# Designing a minibinder against a thermonuclease family protein

The target is a thermonuclease family protein, or possibly one domain of it, from a Bacteroidales bacterium. The binding site lies mostly on strands, bordered by a helix and loops.

Target sequence: MLIIGIVLLLFQSPEYTGTIIHVTDGDTFVLQCEQGSIKIRMDGIDAPEKDQPFGSESTNFMKQYLYKKSTVKTNGVDRYGRTIGTLYVDGININLLSVQKGYSWHFKKYSSDPELSSAEVQAKKEKKGLWEDPDAIAPWEWRKLNSK

Starting binder, a helical chain of 67 residues: QLENLAEMSLKELRQIYRAYQSPEFASILAQDGSSGDEDIAEPKEYRENVKAVINEQRRRLGLSPIQ

Folding the sequences together gives this model.
Amino acid sequence: MLIIGIVLLLFQSPEYTGTIIHVTDGDTFVLQCEQGSIKIRMDGIDAPEKDQPFGSESTNFMKQYLYKKSTVKTNGVDRYGRTIGTLYVDGININLLSVQKGYSWHFKKYSSDPELSSAEVQAKKEKKGLWEDPDAIAPWEWRKLNSK
Amino acid sequence: QLENLAEMSLKELRQIYRAYQSPEFASILAQDGSSGDEDIAEPKEYRENVKAVINEQRRRLGLSPIQ
């Protein structure tokens, strides 16, 4: 009886509250919380690579949140062992904001989130951020072109 | 980002400073995708910025700087 209830609770994804202490790139950062330092991969988005056009701009967008009190709602761990999650600062979903402002793509291969899809469509229509370049290449295509 | 740092408590700043010095943090940065001179210089600069903010707060409290 009690054991069955405990098993059901173990399927809930944890939330982490802490401070962003390092920004790796536009979709990856390190959160310092009570549990220690945790590398976070932002769920459902794909930011330009550091060596890709708009990569520095996407990274700098995230650097505005360096040392901000933050909450991460986790959604599992990827095949590389990174915690996947959604970043909230001052109640604002930063994963969504990144797409809305043209600092990231909606990563449709791994996400069917209609909010991210709608944000991407609108950002592209308004030529926000990375969409100022009509020839913008998605990061997953960029990685293929620069694969060794 | 320096502005965000200046708003933090001394306790929080010391926790961050300790995190930057830890083997765990170094291991996290050494994972795939962490390379190049910027990755090495950037963490050192971040530690020194936090230390400077800690020492300014300590000075205002009449305390000696940390090393």

At the site, the target's I21, H22, V30 and Y67 offer packing surfaces, with the lysines K39, K50, K63 and K69 around them. All structures and binding outcomes here are computer predictions, not measurements.

Substitutions always refer to the binder. Each design is built from and compared with the working design, the best so far, which changes only where stated.

## The strand face and its borders

Is the Y20E+Q31Y design going to bind the target worse? Y20 packs against and hydrogen-bonds to target I21 and Y67, while Q31 grazes target K39.

Prediction: Yes, far worse. No reliable pose emerges. Glutamate probably cannot replace a ring that both packs and donates a hydrogen bond, though Q31Y may contribute.

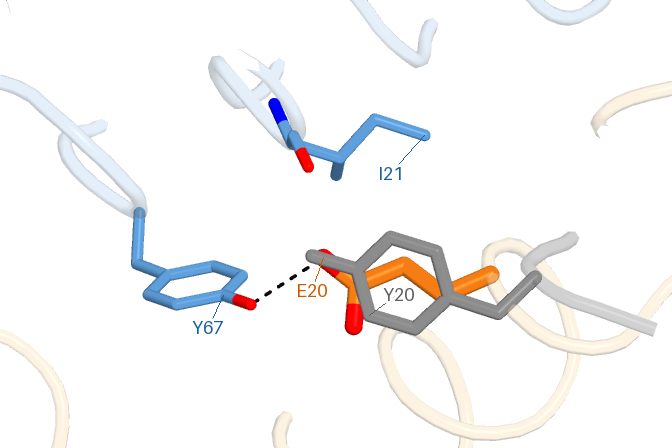
Y20E beside target I21 and Y67, with the old side chain gray, the new one orange and target residues blue. The close-ups each come from a single predicted structure, whose polar contacts are dashed; the text follows the consensus of the predictions, so the two can differ.

Does L5V+E42D bring about stronger binding? L5 rests on target Y67, and E42 forms a salt bridge with target K63.

Prediction: No, binding weakens greatly. V5 still meets Y67, but the bridge disappears, the pose shifts and binder Y46 leaves target H22. Aspartate may keep the charge but lack the reach.

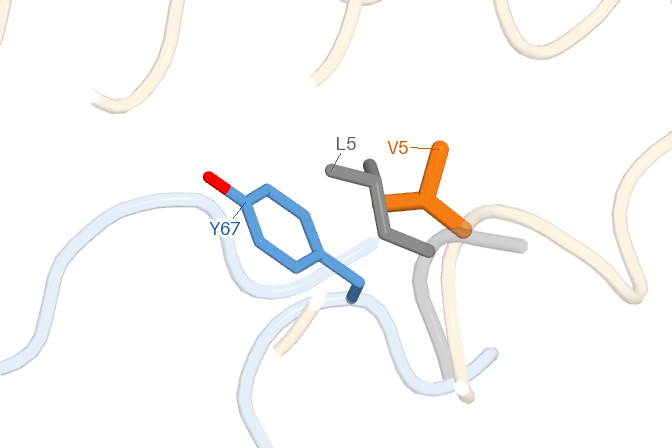
L5V beside target Y67.

Could L5Y+L29Q give the binder a tighter hold? The leucines cover target Y67 and H22, respectively.

Prediction: No, a looser hold. Both contacts survive, Q29 adds a hydrogen bond to H22, and new packing appears elsewhere, so the contacts do not explain the decline.

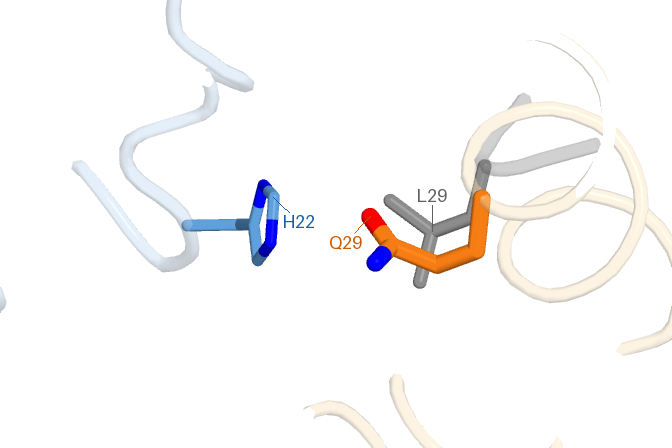
L29Q beside target H22.

How does F25H+I28V rate as a modification? F25 lies against target I21, H22 and V30, and I28 against target S37 and K39.

Prediction: Very harmful, most likely. The binder has no dependable placement. A more polar ring and a shorter neighbor may cover this partly nonpolar patch poorly.

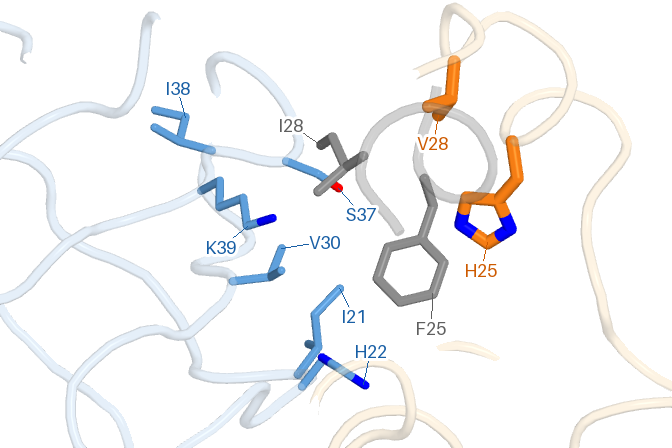
F25H+I28V laid onto the earlier pose, near target I21, H22, V30 and K39.

Is E12P+L29P going to bind worse? E12 pairs with target K69, and L29 touches target H22.

Prediction: Yes, much worse. No convincing complex forms. Proline lacks the backbone NH that a helix uses, so both binder helices may distort, and the charge pairing with K69 is removed.

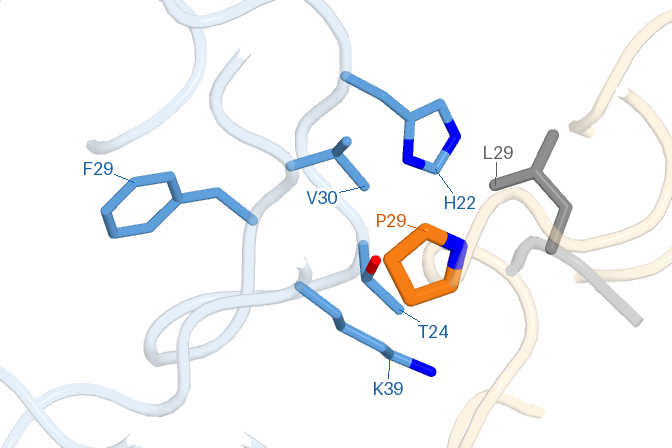
L29P laid onto the earlier pose, near target H22, V30 and K39.

Does Q31M+Y46Q strengthen binding? Q31 only brushes target K39, while Y46 leans on target H22 and L66.

Prediction: Yes, stronger binding results, and this becomes the working design. M31 packs on target K39, G81 and R82, and Q46 hydrogen-bonds to target H22 and the I21 backbone. Binder L29 and D32 also engage K39. Methionine plausibly suits the nonpolar stems of lysine and arginine, and glutamine the exposed polar groups, but their shares cannot be separated.

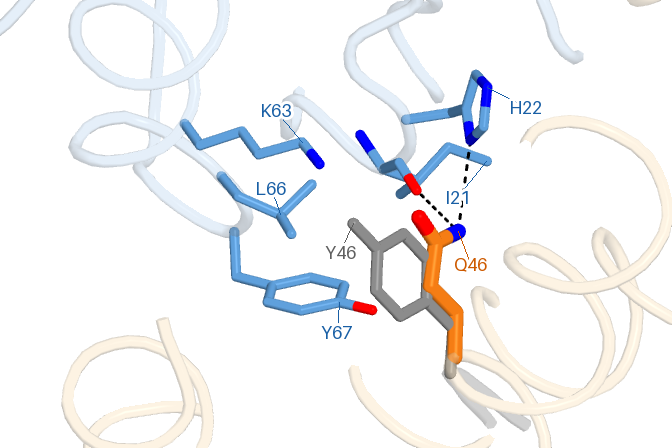
Y46Q among target I21, H22 and L66.

## The third helix and its surroundings

Could F25W+L29F+G36L+E42K tighten the hold? F25 and L29 flank target H22, G36 has no steady partner, and E42 bridges to target K63.

Prediction: No, a far looser hold. The larger rings keep their packing partners, though position 29 loses its backbone hydrogen bond to target K39, and L36 finds nothing. K42 sits near K63, making repulsion a likely contributor.

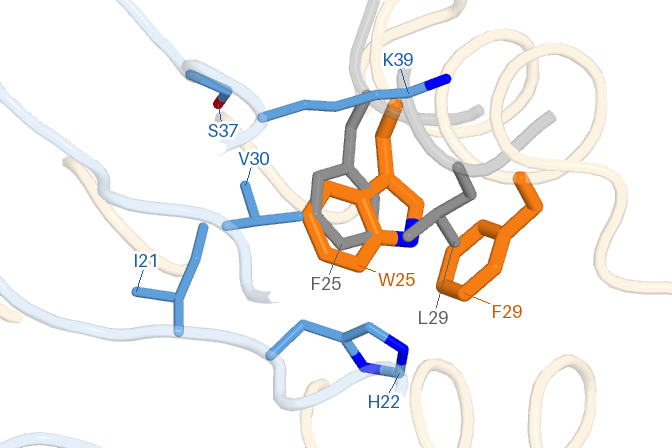
F25W+L29F near target I21, H22 and V30.

How does I28P+D39M rate? I28 now packs on target V30, S37 and K39 and hydrogen-bonds to K39 through its backbone. D39 pairs with target K50.

Prediction: Very harmful, most likely. P28 loses steady contact, M31 and L29 let go of K39, and M39 barely reaches K50. Proline probably disturbs the third helix, while methionine cannot form a salt bridge.

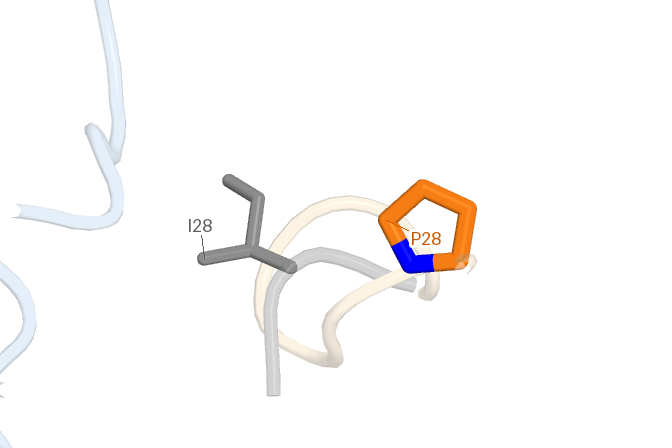
I28P with the old binder laid onto the new pose, and no target residue near enough to draw.

Is Q1A+F25T going to bind worse? Q1 skims the target around L66, and F25 covers target I21, H22 and V30.

Prediction: Yes, far worse. A1 packs on L66, but T25 touches and hydrogen-bonds to target S37 instead of the old patch, and several K39 contacts vanish. Threonine seems too small to replace the ring.

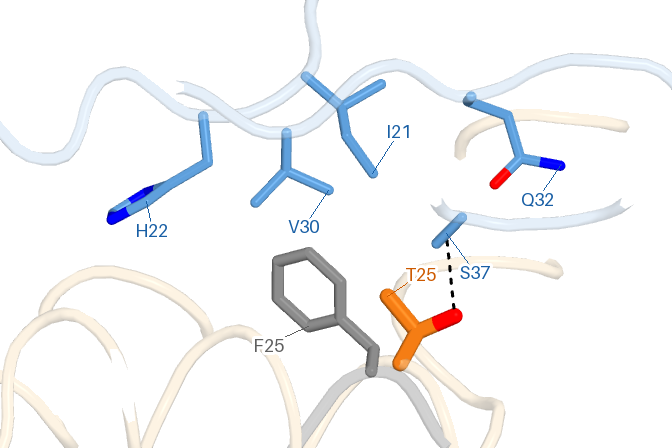
F25T near target I21, H22, V30 and S37.

Does M8F+L29M bring stronger binding? M8 touches target T19, while L29 packs on target H22 and bonds to target K39 through its backbone.

Prediction: No, binding roughly matches the working design. F8 adds target K69, and M29 keeps H22 but drops the backbone bond. Small gains and losses appear to cancel.

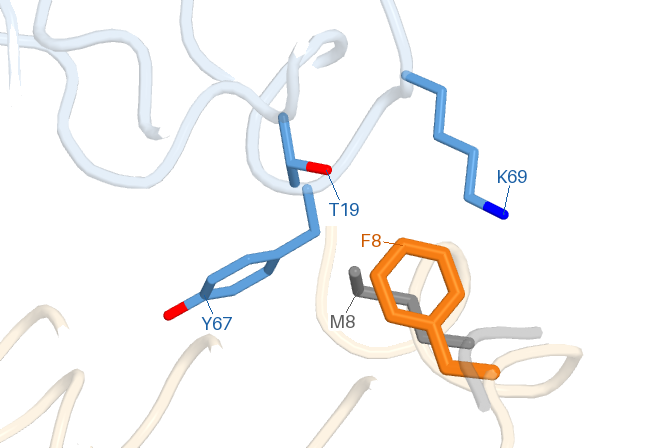
M8F near target T19, Y67 and K69.

## The loop facing K39 and R82

Could I28F+D32K+S34N+E42D give a tighter hold? I28 lies along target K39, D32 forms salt bridges with target K39 and R82, S34 grazes target T24 and K39, and E42 pairs with target K63.

Prediction: No, a much looser hold. No trustworthy pose is found. Lysine facing positive charges is one suspect, alongside extra bulk at 28 and the shortened acid at 42.

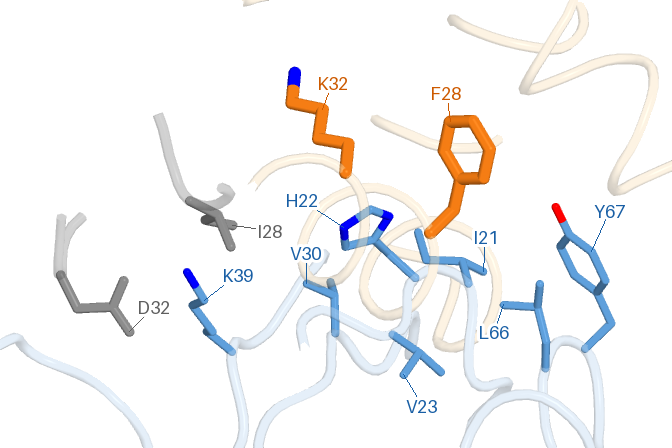
I28F+D32K laid onto the earlier pose, with target H22, V30 and K39.

How does K11E+Q21N+I28V+M31S rate? K11 and Q21 have no steady partners, while I28 and M31 both pack against target K39.

Prediction: Neutral, most likely. E11 and N21 stay unengaged, V28 preserves the isoleucine's contacts, and S31 hydrogen-bonds to K39. New contacts between binder E24 and target S37 may offset lost packing near target R82. Valine's fit here suggests F25H was the larger problem in F25H+I28V.

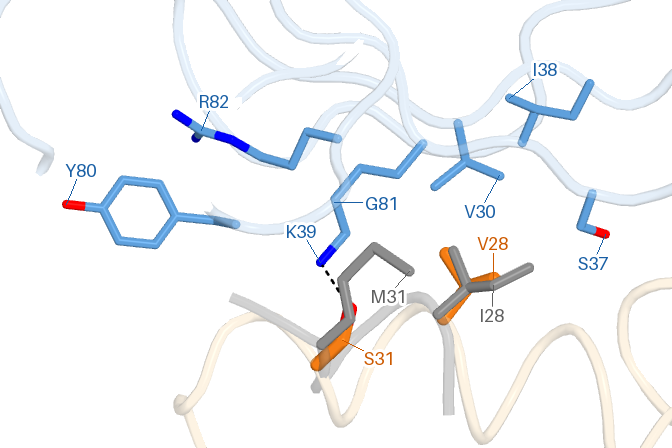
I28V+M31S near target V30, S37, K39 and R82.

Is Q1T+D32W+S34T+Q46Y going to bind worse? Q1 and S34 touch the target lightly, D32 bridges target K39 and R82, and Q46 bonds to target I21 and H22.

Prediction: Yes, worse. T1 gains a backbone bond to target L66, T34 loses touch, and Y46 keeps H22 but not I21. W32 packs on target T28, F29, V30 and K39, which probably cannot repay the lost salt bridges.

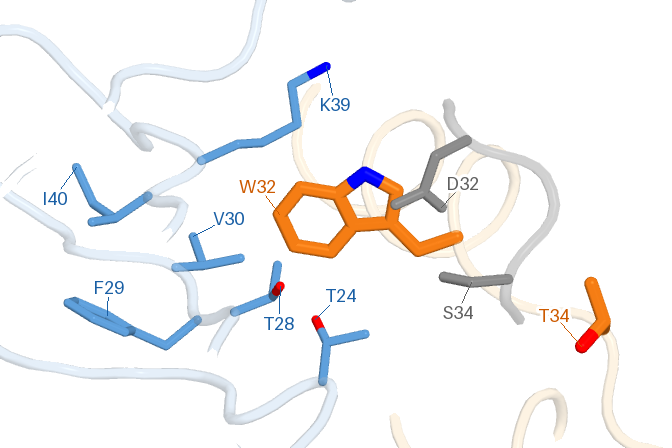
D32W+S34T near target T28, V30 and K39, with the old binder laid onto the new pose.

Does I16V+D32L+D39R strengthen binding? I16 packs on target I21 and Y67, D32 pairs with target K39 and R82, and D39 with target K50.

Prediction: No, binding weakens. V16 keeps only I21, L32 meets target T24, and R39 has no steady partner. Removing acids from beside a positive surface is a likely cause.

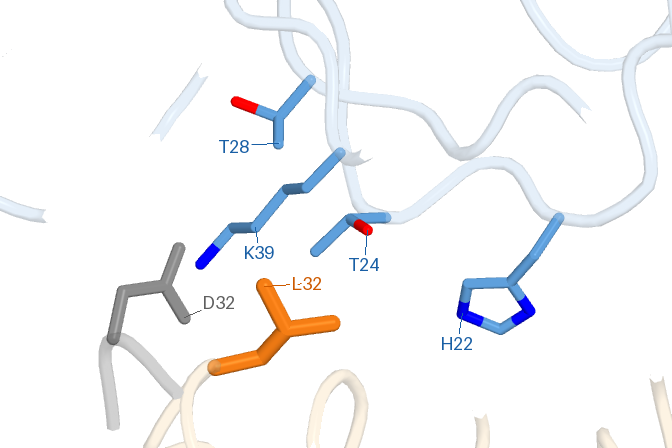
D32L near target T24 and K39, with the old binder laid onto the new pose.

## The second helix and the periphery

Could A19L+V50F tighten the hold? A19 touches target Q32, and V50 touches target Y67.

Prediction: No, a far looser hold. Both larger residues keep their partners, but Q46 loses its hydrogen bonds and I16 leaves Y67. The added bulk may wedge the surfaces apart.

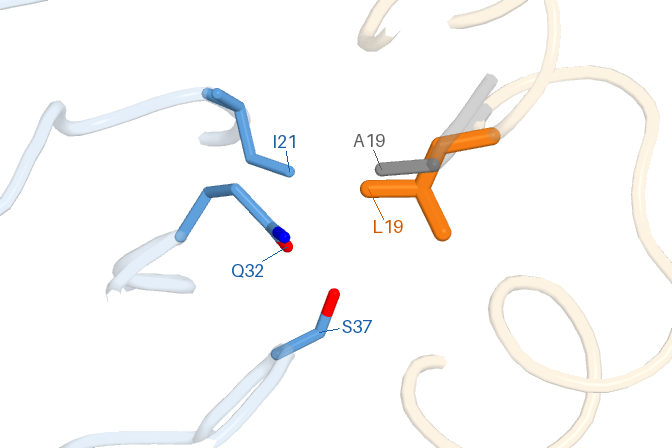
A19L near target I21, Q32 and S37.

How does A19V+P43G+R60Q rate? A19 meets target Q32, P43 rests on target H22, and R60 has no steady contact.

Prediction: Beneficial, most likely, and this becomes the working design. V19 keeps Q32, G43 barely reaches H22, and Q60 stays free. Binder M8 gains target Y67, while F25 loses target V30. Valine may fill space without crowding, and removing proline may relax the fourth helix, but the contacts settle neither idea.

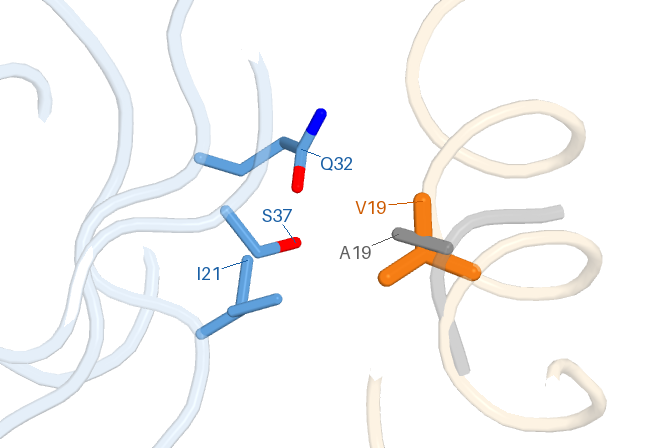
A19V near target I21, Q32 and S37.

Is L5I+F25Y+D32N+D39T going to bind worse? L5 packs on target Y67, F25 on target I21 and H22, D32 bridges target K39 and R82, and D39 now hydrogen-bonds to H22.

Prediction: Yes, worse. I5 keeps Y67, but Y25 and T39 lose H22. N32 packs on target Y80 and R82 without salt bridges, suggesting that aspartate's charge matters beyond its shape.

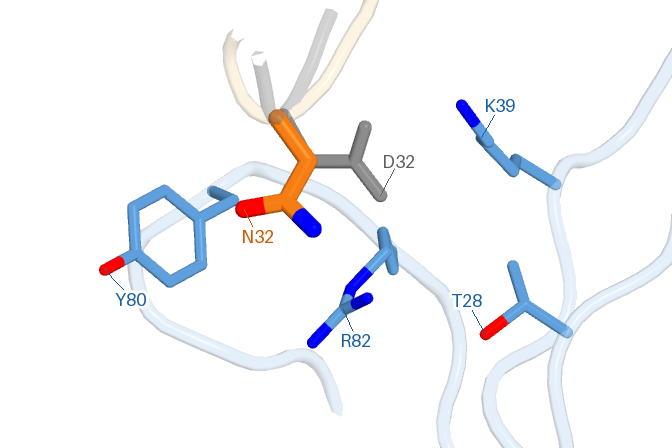
D32N near target K39, Y80 and R82.

Does M8L+A30I+N49D+R58K bring stronger binding? M8 lies on target Y67, while the others have no steady contacts.

Prediction: Yes, stronger binding results, and these substitutions are kept. L8 grazes target T19, Y67 and K69, I30 brushes target K39, and D49 and K58 stay unengaged. A new salt bridge between binder E38 and target K50 may help, though no single substitution can be credited.

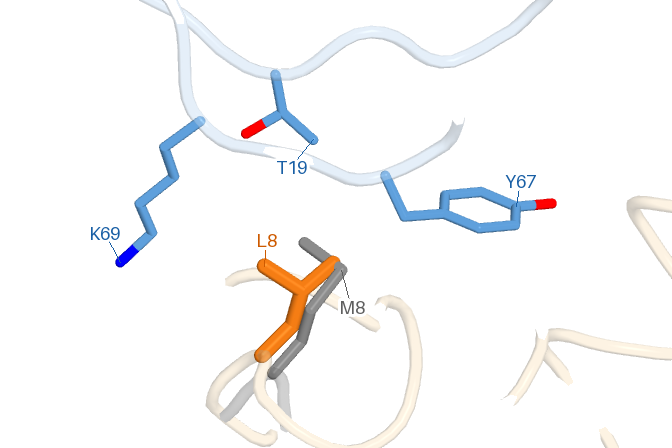
M8L near target T19, Y67 and K69.

## What the target wants

The best design carries M8L+A19V+A30I+Q31M+P43G+Y46Q+N49D+R58K+R60Q. It is predicted to bind far better than the start, with a confidently modelled interface.

Final sequence: QLENLAELSLKELRQIYRVYQSPEFASILIMDGSSGDEDIAEGKEQREDVKAVINEQKRQLGLSPIQ

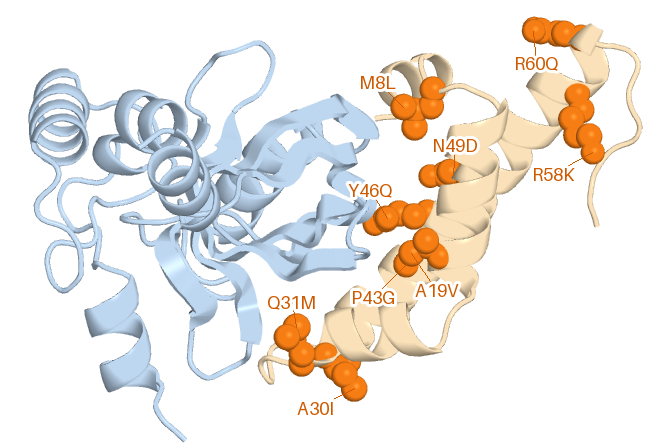
The final complex, with the target pale blue, the binder pale orange and side chains that differ from the start as orange spheres.

Because substitutions come in groups, each position's preference is an inference. The predictions favor a core of binder Y20 and F25 over target I21 and H22, supported by aliphatic side chains at 5, 16, 28, 29 and 50. Binder N4 and Q46 add hydrogen bonds to the target backbone. Position 28 accepts isoleucine or valine, and 31 can meet target K39 through methionine's packing or serine's hydrogen bond.

Around this core, the predictions favor acids: binder D32 facing target K39 and R82, E38 and the long E42 reaching target K50 and K63, E12 facing target K69, and D39 beside target H22. They disfavor neutralizing or reversing these charges, adding prolines to the contact helices, replacing F25 with smaller or more polar residues, and pairing bulky side chains at 19 and 50.